A tryptophan on one helix, next to a largely hydrophobic loop, marks the site where a nanobody meets its target, a universal stress protein from Pseudomonadota. Every structure and binding effect described here is computed, not measured.

Target sequence: MFNHLLLSTDGSELADKALPYTIELAKKFGSKITVCSVIDLYPYIGAIEVMPVGMDQWQDEVRKQANVALQHMSERINAAGLSCDTVVEEDAQAWRGLLAAAEKQGCDAIVIASHGRSGMTSAMLGSQTSRVLSHSKLPVLVVR

Starting nanobody: EVQLVESGGGLVQAGGSLRLSCVASGITIGDHLMAWYRQPPGNERDWVATIKNTITVYADSVKGRFTVSRDNAKNTLYLQMNSLEPEDTATYYCWDFNSKIWGQGTLVTVSS

Co-folded model of the target and the binder:
């Protein structure tokens, strides 16, 4: 029961909303925290002769931005007196990568932030969050 | 018919600025992985910048002077070029990795 929490981040301000709840749970239950960023490297399948220079540099930038987001979250968790692990998961679908990371790391709960698809009502969840809820065998805390 | 059409090139003095446009038709470029390239006279095509979503990367020779952006409502990719130098003289092309098409190019000439 809440022994190992997976916190998702994409580096956005929205992802910051889930952090206080993750910290609170971890303090109350003595939980381990893993922070996960799922990245899509858009693997260009075409032959190399049709892939001009610049693809690898873009992929490197995607990796760099994910690691910056993970470091930022790790520092805030450390400042709260807790430790955590960080992981980058590669997947074209954020929901699938997040579930895979939770399994690989042995997490028993998932914490994610979500915003409405159109922003018109607070009752709507993002498509990736809806997919996590539909496919997770673990408890999921959605911070809105 | 699927096309990318560049415009905005011309003659400019060193230190000046230009904004290039790449208008797509026959496709919606939305979240496509797109890039700008340039071909200096008598040379091979060089990479300038790549963009997808909010992530952009630049060749070292243009970093800090050029900015790539996208307006999906206008189906258009932009290249803002500041602090232009004579070595920036080239025909500039846009490229769409998703549809694998090139534009026809727009000539930029930077005079000293």
């Amino acid at each position: 029961m809440f022994n190992h929490l997976l916190l998702s981040t994409d580096g956005s301000e929205l992802a910051d909303k889930a952090l206080p709840y993750t910290i609170e749970l971890a303090k109350k239950f003595g939980s381990k925290i893993t922070v996960c960023s799922v990245i899509d490297l858009y693997p260009y399948i075409g032959a190399i002769e049709v892939m001009p220079v610049g693809m690898d540099q873009w992929q490197d930038e995607v990796r760099k931005q994910a690691n910056v987001a993970l470091q930022h979250m790790s520092e805030r968790i450390n400042a709260a007196g807790l430790s955590c692990d960080t992981v980058v998961e590669e997947d074209a679908q954020a929901w699938r990568g997040l579930l895979a990371a939770a399994e690989k790391q042995g997490c028993d709960a998932i914490v994610i932030a979500s915003h409405g698809r159109s922003g018109m009502t607070s009752a709507m969840l993002g498509s990736q969050t809806s997919r996590v809820l539909s496919h997770s065998k673990l408890p999921v805390l959605v911070v809105r | 018919e699927v096309q990318l059409v560049e415009s905005g090139g011309g003659l400019v003095q060193a230190g000046g600025s230009l904004r290039l446009s790449c208008v797509a038709s026959g496709i919606t470029i939305g979240d496509h992985l797109m890039a700008w390239y340039r071909q200096p006279p008598g040379n091979e095509r060089d990479w300038v910048a790549t963009i997808k979503n909010t992530i952009t990367v630049y060749a070292d020779s243009v970093k800090g002077r050029f900015t790539v952006s996208r307006d999906n409502a206008k189906n258009t990719l932009y290249l803002q070029m500041n602090s232009l130098e004579p070595e920036d003289t080239a025909t500039y092309y846009c490229w769409d990795f998703n549809s694998k098409i090139w534009g026809q190019g727009t000539l930029v000439t930077v005079s000293s």

Numbering runs sequentially along each chain, without an antibody scheme. At the start, the binder's CDR2 gathers around that tryptophan, target Trp58. CDR1 touches it too, while CDR3 lies against target Tyr42, Tyr44, Pro52 and Met55. Each trial alters the parent sequence, meaning the best design so far.

Problem: Binder isoleucine 51 grazes target Trp58, while isoleucine 55 contacts Trp58, Glu61, Val62 and Gln65. What comes of changing isoleucine 51 to phenylalanine and isoleucine 55 to leucine?

Solution: Predicted affinity is about the same, and the parent sequence stays. Phe51 finds no lasting contact, and Leu55 gives up target Gln65 and a backbone hydrogen bond to Trp58. Its remaining packing may be enough here.

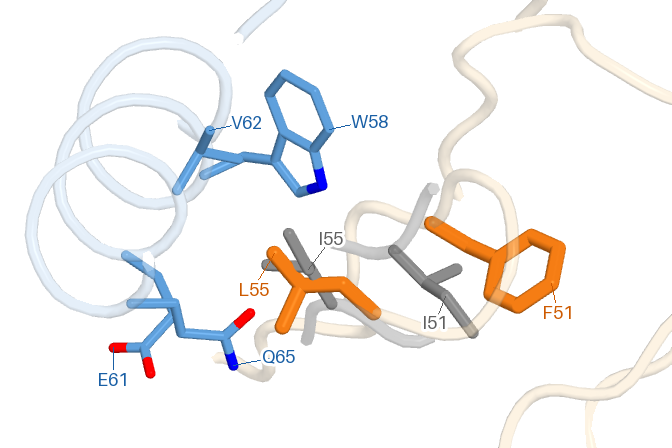
Isoleucine 55 to leucine and isoleucine 51 to phenylalanine, with old side chains gray, new ones orange, and target Trp58, Glu61, Val62 and Gln65 blue. The close-ups each come from a single predicted structure, whose polar contacts are dashed; the discussion ignores those that don't recur across predictions.

Problem: The binder changes lysine 52 to isoleucine, phenylalanine 97 to tyrosine and asparagine 98 to tyrosine. The lysine touches target Trp58, the phenylalanine meets Tyr44, Pro52 and Met55, and the asparagine hydrogen-bonds to Tyr42. What follows?

Solution: Computed binding goes up, and all three substitutions are kept. In a shifted pose, Ile52 lies against target Met55 and Trp58, with a backbone hydrogen bond to the latter. Tyr97 meets target Ile48 and Pro52, and Tyr98 brushes Ala47 and Ile48. Binder Thr50 gains a hydrogen bond to the backbone of target Val53, while binder Leu33 trades its old partners for Pro52. Isoleucine plausibly suits this nonpolar patch better than lysine, but the credit cannot be divided.

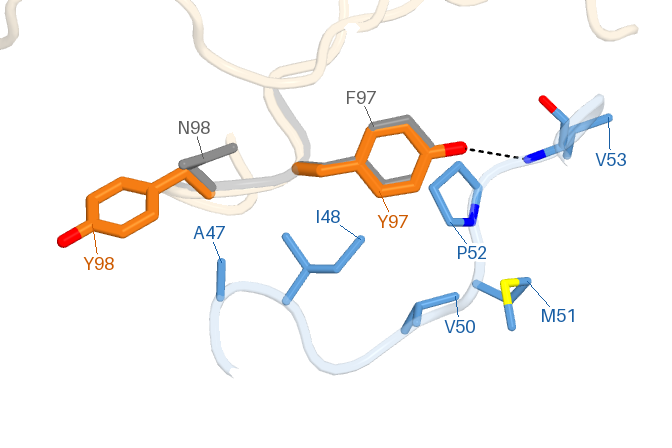
Phenylalanine 97 to tyrosine and asparagine 98 to tyrosine near target Ala47, Ile48 and Pro52, with the old binder overlaid on the new pose.

Problem: Binder threonine 54 has no stable partner, and lysine 100 forms a salt bridge with target Glu49. How do threonine 54 to glycine and lysine 100 to arginine fare?

Solution: The pair is predicted to be helpful and joins the parent sequence. The contacts do not explain why, since Gly54 has no steady contact and Arg100 only skims target Glu49. Glycine may ease the CDR2 turn.

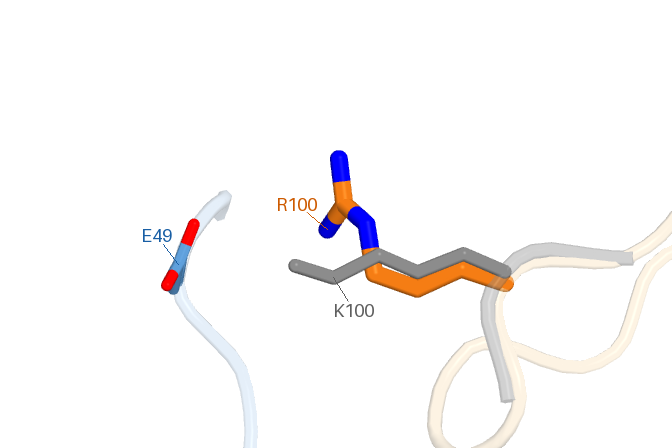
Lysine 100 to arginine beside target Glu49.

Problem: In CDR2, valine 57 rests on target Gly54, Gln57 and Trp58. What does valine 57 to leucine do?

Solution: Predicted affinity falls steeply, and the binder cannot be placed reliably. Leucine's longer side chain may not fit so close to the target helix.

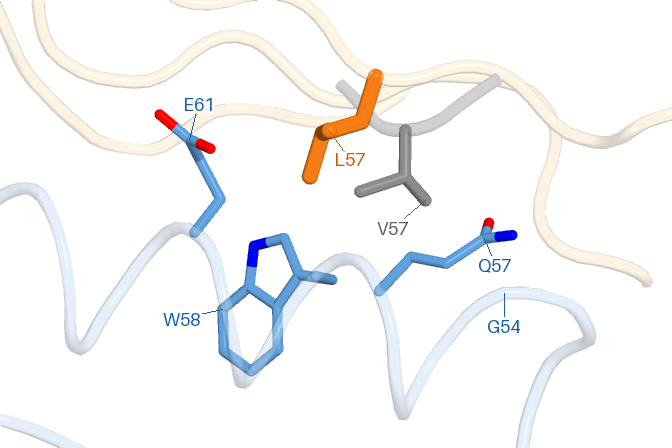
Valine 57 to leucine near target Gly54, Gln57 and Trp58.

Problem: In CDR1, leucine 33 now touches target Pro52. What is the effect of leucine 33 to phenylalanine?

Solution: Predicted affinity rises, and the substitution is carried forward. Phe33 reaches target Pro43, Tyr44 and Ile48, and binder Ile52 picks up Pro52, although binder Tyr98 leaves Ala47. The broad aromatic ring probably covers the hydrophobic loop more fully.

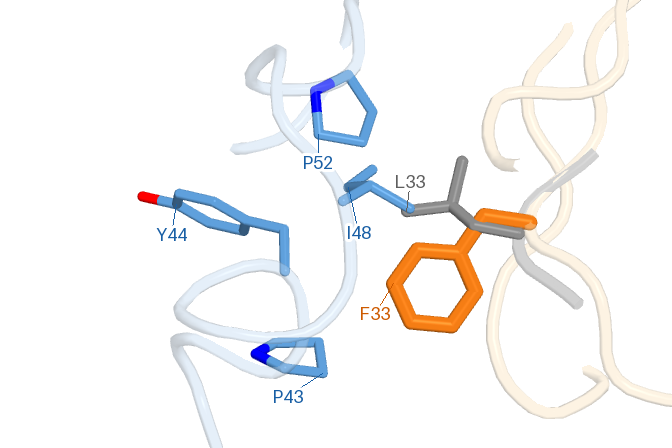
Leucine 33 to phenylalanine among target Pro43, Tyr44, Ile48 and Pro52.

Problem: Binder residues 55 and 57 lie along the target from Gly54 to Gln65, both touching Trp58. What happens with isoleucine 55 to valine and valine 57 to proline?

Solution: Computed binding goes down sharply. The shorter Val55 misses target Gln65, while Pro57 keeps valine's partners. So small a contact change hardly explains the result, though proline may strain the binder's backbone.

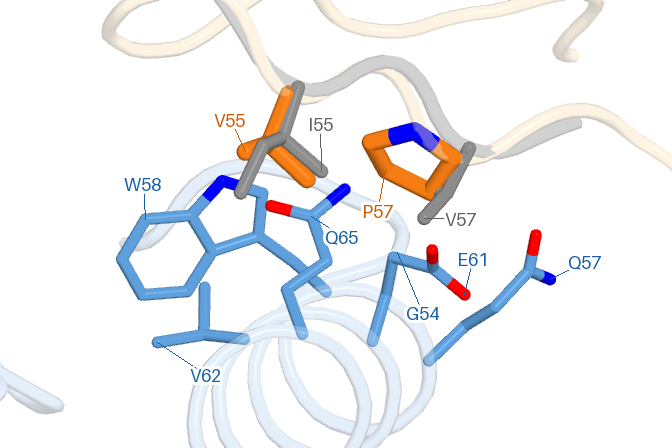
Isoleucine 55 to valine and valine 57 to proline along target Gly54, Trp58 and Gln65.

Problem: Binder isoleucine 55 sits on the helix by target Trp58, and tyrosine 97 touches Ile48 and Pro52 while now hydrogen-bonding to the Val53 backbone. What about isoleucine 55 to arginine with tyrosine 97 to methionine?

Solution: The combination is predicted to be very harmful, and no dependable pose emerges. Arginine brings charge to a packing position and methionine lacks tyrosine's ring and hydroxyl, so either could be responsible.

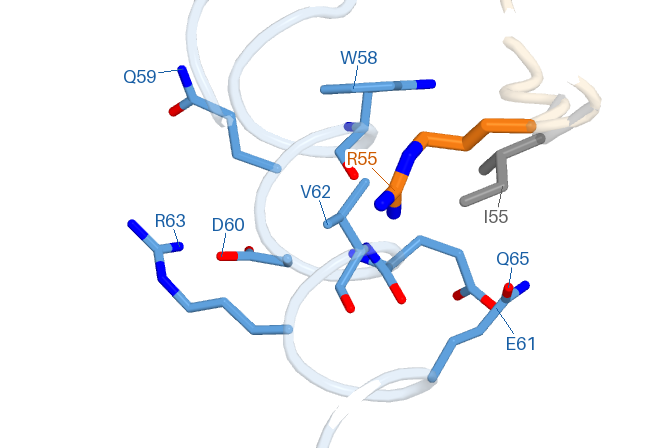
Isoleucine 55 to arginine, overlaid on the earlier pose near target Trp58, Glu61 and Val62.

Problem: Binder isoleucine 52 nestles against target Pro52, Met55 and Trp58. How does isoleucine 52 to glutamine compare?

Solution: Predicted affinity decreases greatly. Gln52 keeps only target Trp58, without the backbone hydrogen bond. Binder Phe33 slides off target Ile48, and binder Tyr58 loses a backbone hydrogen bond to target Gln57. A polar amide seems a poor match for this greasy patch.

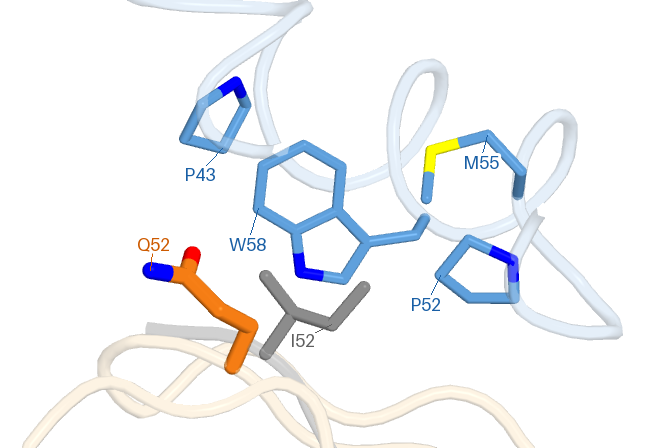
Isoleucine 52 to glutamine beside target Pro52, Met55 and Trp58.

Problem: A trial combines isoleucine 52 to glutamine, asparagine 53 to arginine and valine 57 to leucine. The isoleucine and valine both press on target Trp58, while the asparagine lightly touches it and Pro43. What results?

Solution: There is a large fall in predicted affinity, with no trustworthy placement of the binder. Gln52 and Leu57 each do badly alone, so the part played by Arg53 is unknown.

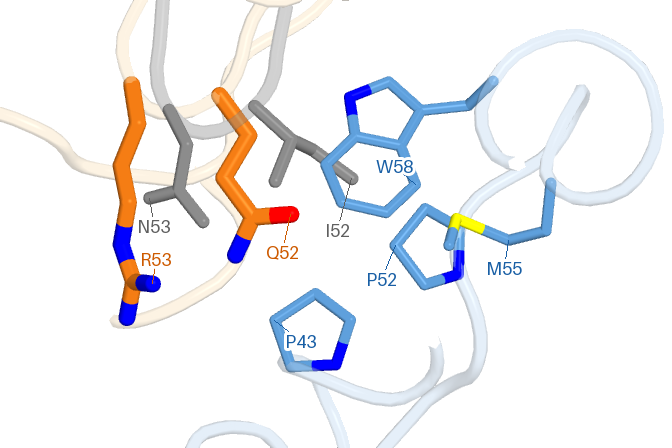
Asparagine 53 to arginine and isoleucine 52 to glutamine, overlaid on the earlier pose near target Pro43 and Trp58.

Problem: Binder phenylalanine 33 covers target Pro43, Tyr44 and Ile48, and isoleucine 55 spans the helix from Trp58 to Gln65. Where do phenylalanine 33 to glutamine and isoleucine 55 to phenylalanine lead?

Solution: Computed binding goes far down, leaving the pose uncertain. Losing a ring at the loop, crowding the helix with a new one, or both could account for it.

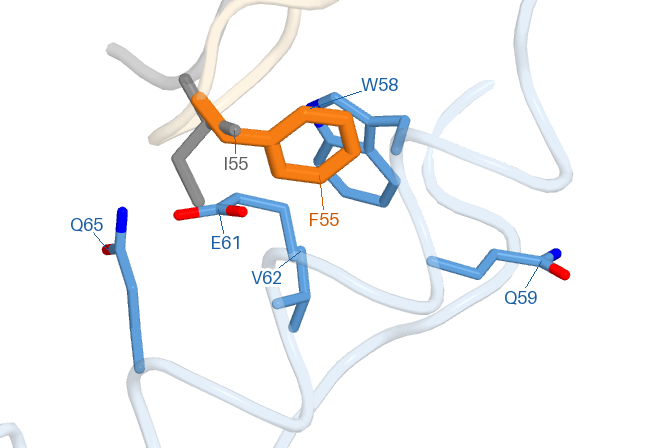
Isoleucine 55 to phenylalanine, overlaid on the earlier pose near target Trp58, Val62 and Gln65.

Problem: The binder changes valine 57 to isoleucine, tyrosine 98 to isoleucine and arginine 100 to proline. The valine touches target Gly54, Gln57 and Trp58, the tyrosine meets Ile48, and the arginine now forms a salt bridge with Glu49. How does the design respond?

Solution: Predicted affinity decreases. Both isoleucines keep their predecessors' partners, but Pro100 loses the salt bridge. Binder Trp47 also leaves target Gly54, and binder Thr50 loses its bond to Val53. The missing charge or the extra bulk at 57 may be the cause.

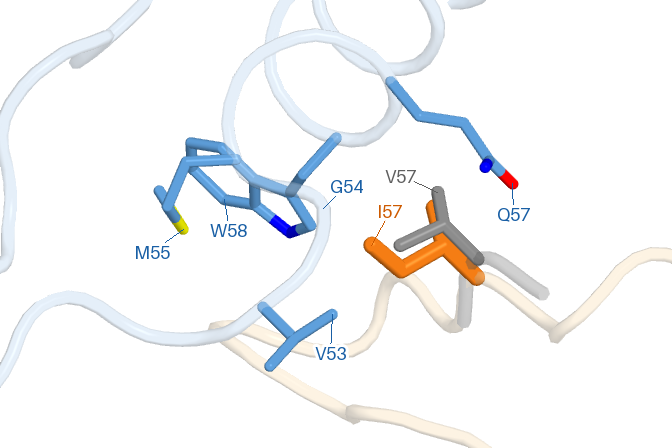
Valine 57 to isoleucine near target Gly54, Gln57 and Trp58.

Problem: Binder residues 33, 52 and 97 together cover target Pro43, Tyr44, Ile48, Pro52, Met55 and Trp58. What comes of phenylalanine 33 to leucine, isoleucine 52 to lysine and tyrosine 97 to phenylalanine?

Solution: Restoring these starting residues is predicted to be strongly harmful. The pose shifts, putting Leu33 on target Tyr42, Met55 and Trp58, Lys52 on Tyr42 and Trp58, and Phe97 on Met55. None now holds target Ile48 or Pro52, which suggests that this stretch of loop matters.

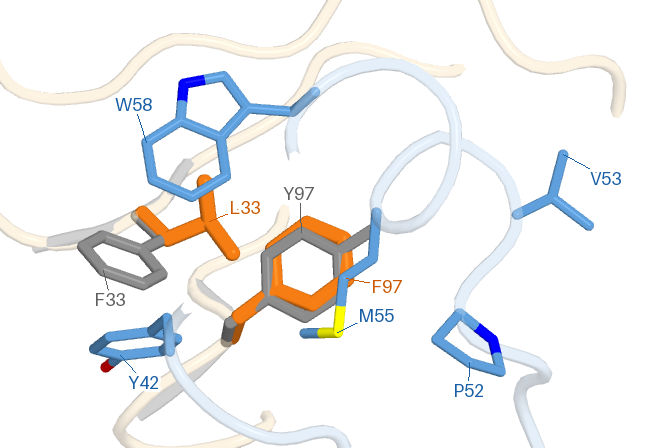
Tyrosine 97 to phenylalanine and phenylalanine 33 to leucine near target Tyr42, Met55 and Trp58, with the old binder overlaid on the new pose.

Problem: With binder residue 52 against target Pro52, Met55 and Trp58, what does isoleucine 52 to leucine do?

Solution: Predicted affinity falls a long way. Leu52 keeps target Trp58 and the backbone hydrogen bond, but exchanges Pro52 and Met55 for Pro43. Binder Tyr97 loses its bond to target Val53. Since the two side chains are isomers, the position of the branch probably matters as well as hydrophobicity.

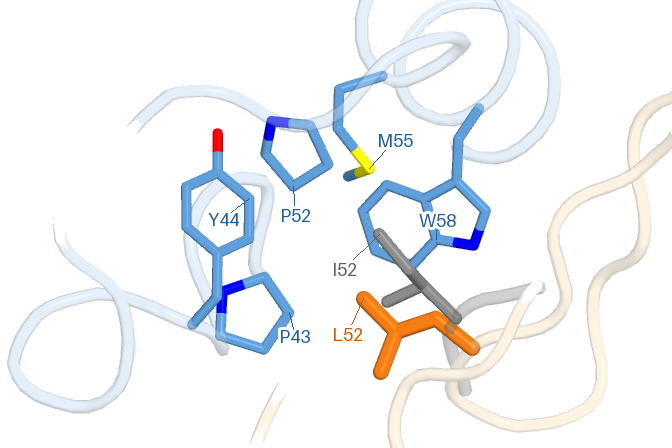
Isoleucine 52 to leucine among target Pro43, Pro52, Met55 and Trp58.

Problem: The ring of binder residue 33 lies on target Pro43, Tyr44 and Ile48. How does phenylalanine 33 to proline fare?

Solution: Computed binding goes down. Pro33 retains target Tyr44 and Ile48 but not Pro43, while binder Ile52 gains Tyr44. The smaller ring apparently fills only part of the space.

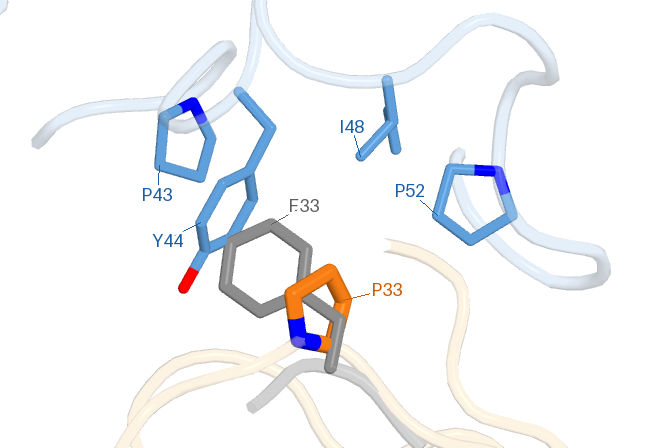
Phenylalanine 33 to proline beside target Pro43, Tyr44 and Ile48.

Problem: Binder residues 52 and 57 contact target Trp58 and its neighbours, and residue 98 meets Ile48. What follows from isoleucine 52 to methionine, valine 57 to leucine and tyrosine 98 to lysine?

Solution: Predicted affinity decreases sharply, and the complex has no convincing arrangement. Leu57 could be enough to cause this, given its result alone, so the other substitutions cannot be judged.

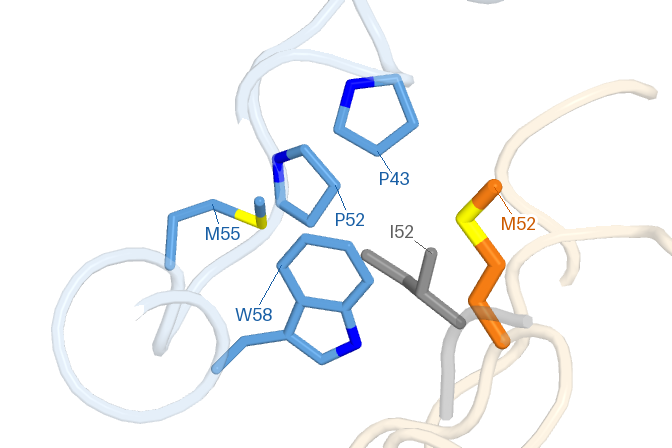
Isoleucine 52 to methionine, overlaid on the earlier pose near target Pro52, Met55 and Trp58.

Problem: Binder isoleucine 55 reaches from target Trp58 to Gln65, and tyrosine 97 engages Ile48, Pro52 and Val53. What about isoleucine 55 to leucine with tyrosine 97 to isoleucine?

Solution: Together they are predicted to be very harmful. Leu55 loses target Gln65. Ile97 touches target Tyr44 and Ile48 but gives up Pro52 and the hydrogen bond, and binder Phe33 leaves Pro43 and Ile48. Suspicion falls on losing the tyrosine, because Leu55 is tolerated in the first trial, albeit in another pose.

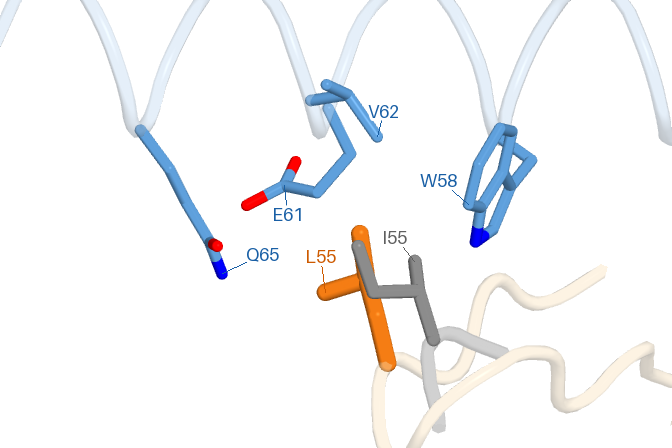
Isoleucine 55 to leucine beside target Trp58, Glu61, Val62 and Gln65.

Problem: A trial makes phenylalanine 33 to methionine, isoleucine 52 to lysine and tyrosine 97 to phenylalanine. Both old rings touch target Ile48, and the isoleucine contacts Pro52, Met55 and Trp58. What happens?

Solution: Computed binding goes down steeply. Met33 meets target Tyr44 and Trp58, Lys52 meets Pro43 and Trp58, and Phe97 scarcely reaches Ile48. The hydrogen bonds to target Val53 and Gln57 disappear. A looser hold on the loop is a likely reason, though no single substitution can be blamed.

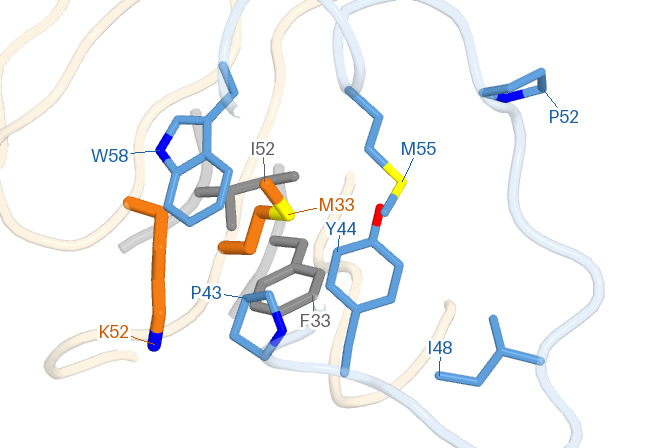
Isoleucine 52 to lysine and phenylalanine 33 to methionine near target Pro43, Tyr44 and Trp58.

The best design is the parent sequence established in the fifth trial, carrying Phe33, Ile52, Gly54, Tyr97, Tyr98 and Arg100. Its predicted affinity is far above that of the start, and its interface is modelled with confidence.

Final nanobody: EVQLVESGGGLVQAGGSLRLSCVASGITIGDHFMAWYRQPPGNERDWVATIINGITVYADSVKGRFTVSRDNAKNTLYLQMNSLEPEDTATYYCWDYYSRIWGQGTLVTVSS

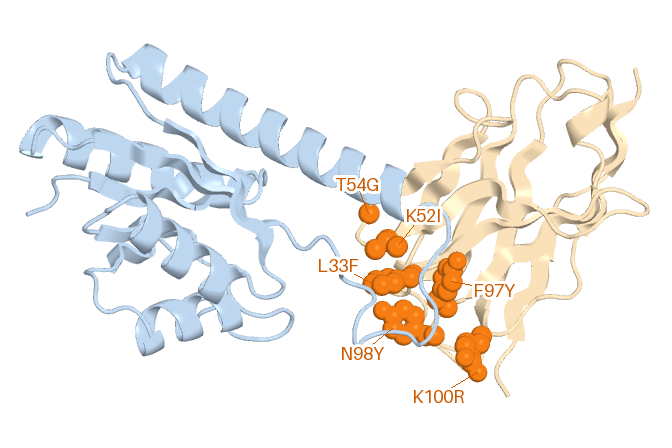
The whole final complex, with the target pale blue, the binder pale orange and the side chains that differ from the start as orange spheres.

The predictions favor a binder that holds both the target's Trp58 helix and the adjoining loop. Around Trp58, they favor compact, beta-branched side chains in CDR2: Ile52, Ile55 and Val57. Against the loop, they favor aromatic rings, with binder Phe33 over target Pro43, Tyr44 and Ile48, and binder Tyr97 over Ile48 and Pro52. Binder Trp47 and Tyr98 add packing. Polar contacts complete the fit: binder Thr50 and Tyr97 hydrogen-bond to the backbone of target Val53, binder Tyr58 makes a backbone bond to target Gln57, and binder Arg100 pairs with target Glu49.

The clearest things to avoid in the binder, each tested alone, are glutamine or leucine at 52, leucine at 57 and proline at 33. The predictions also lean toward keeping Ile55, Tyr97 and a positive charge at 100, although that evidence comes only from combined substitutions.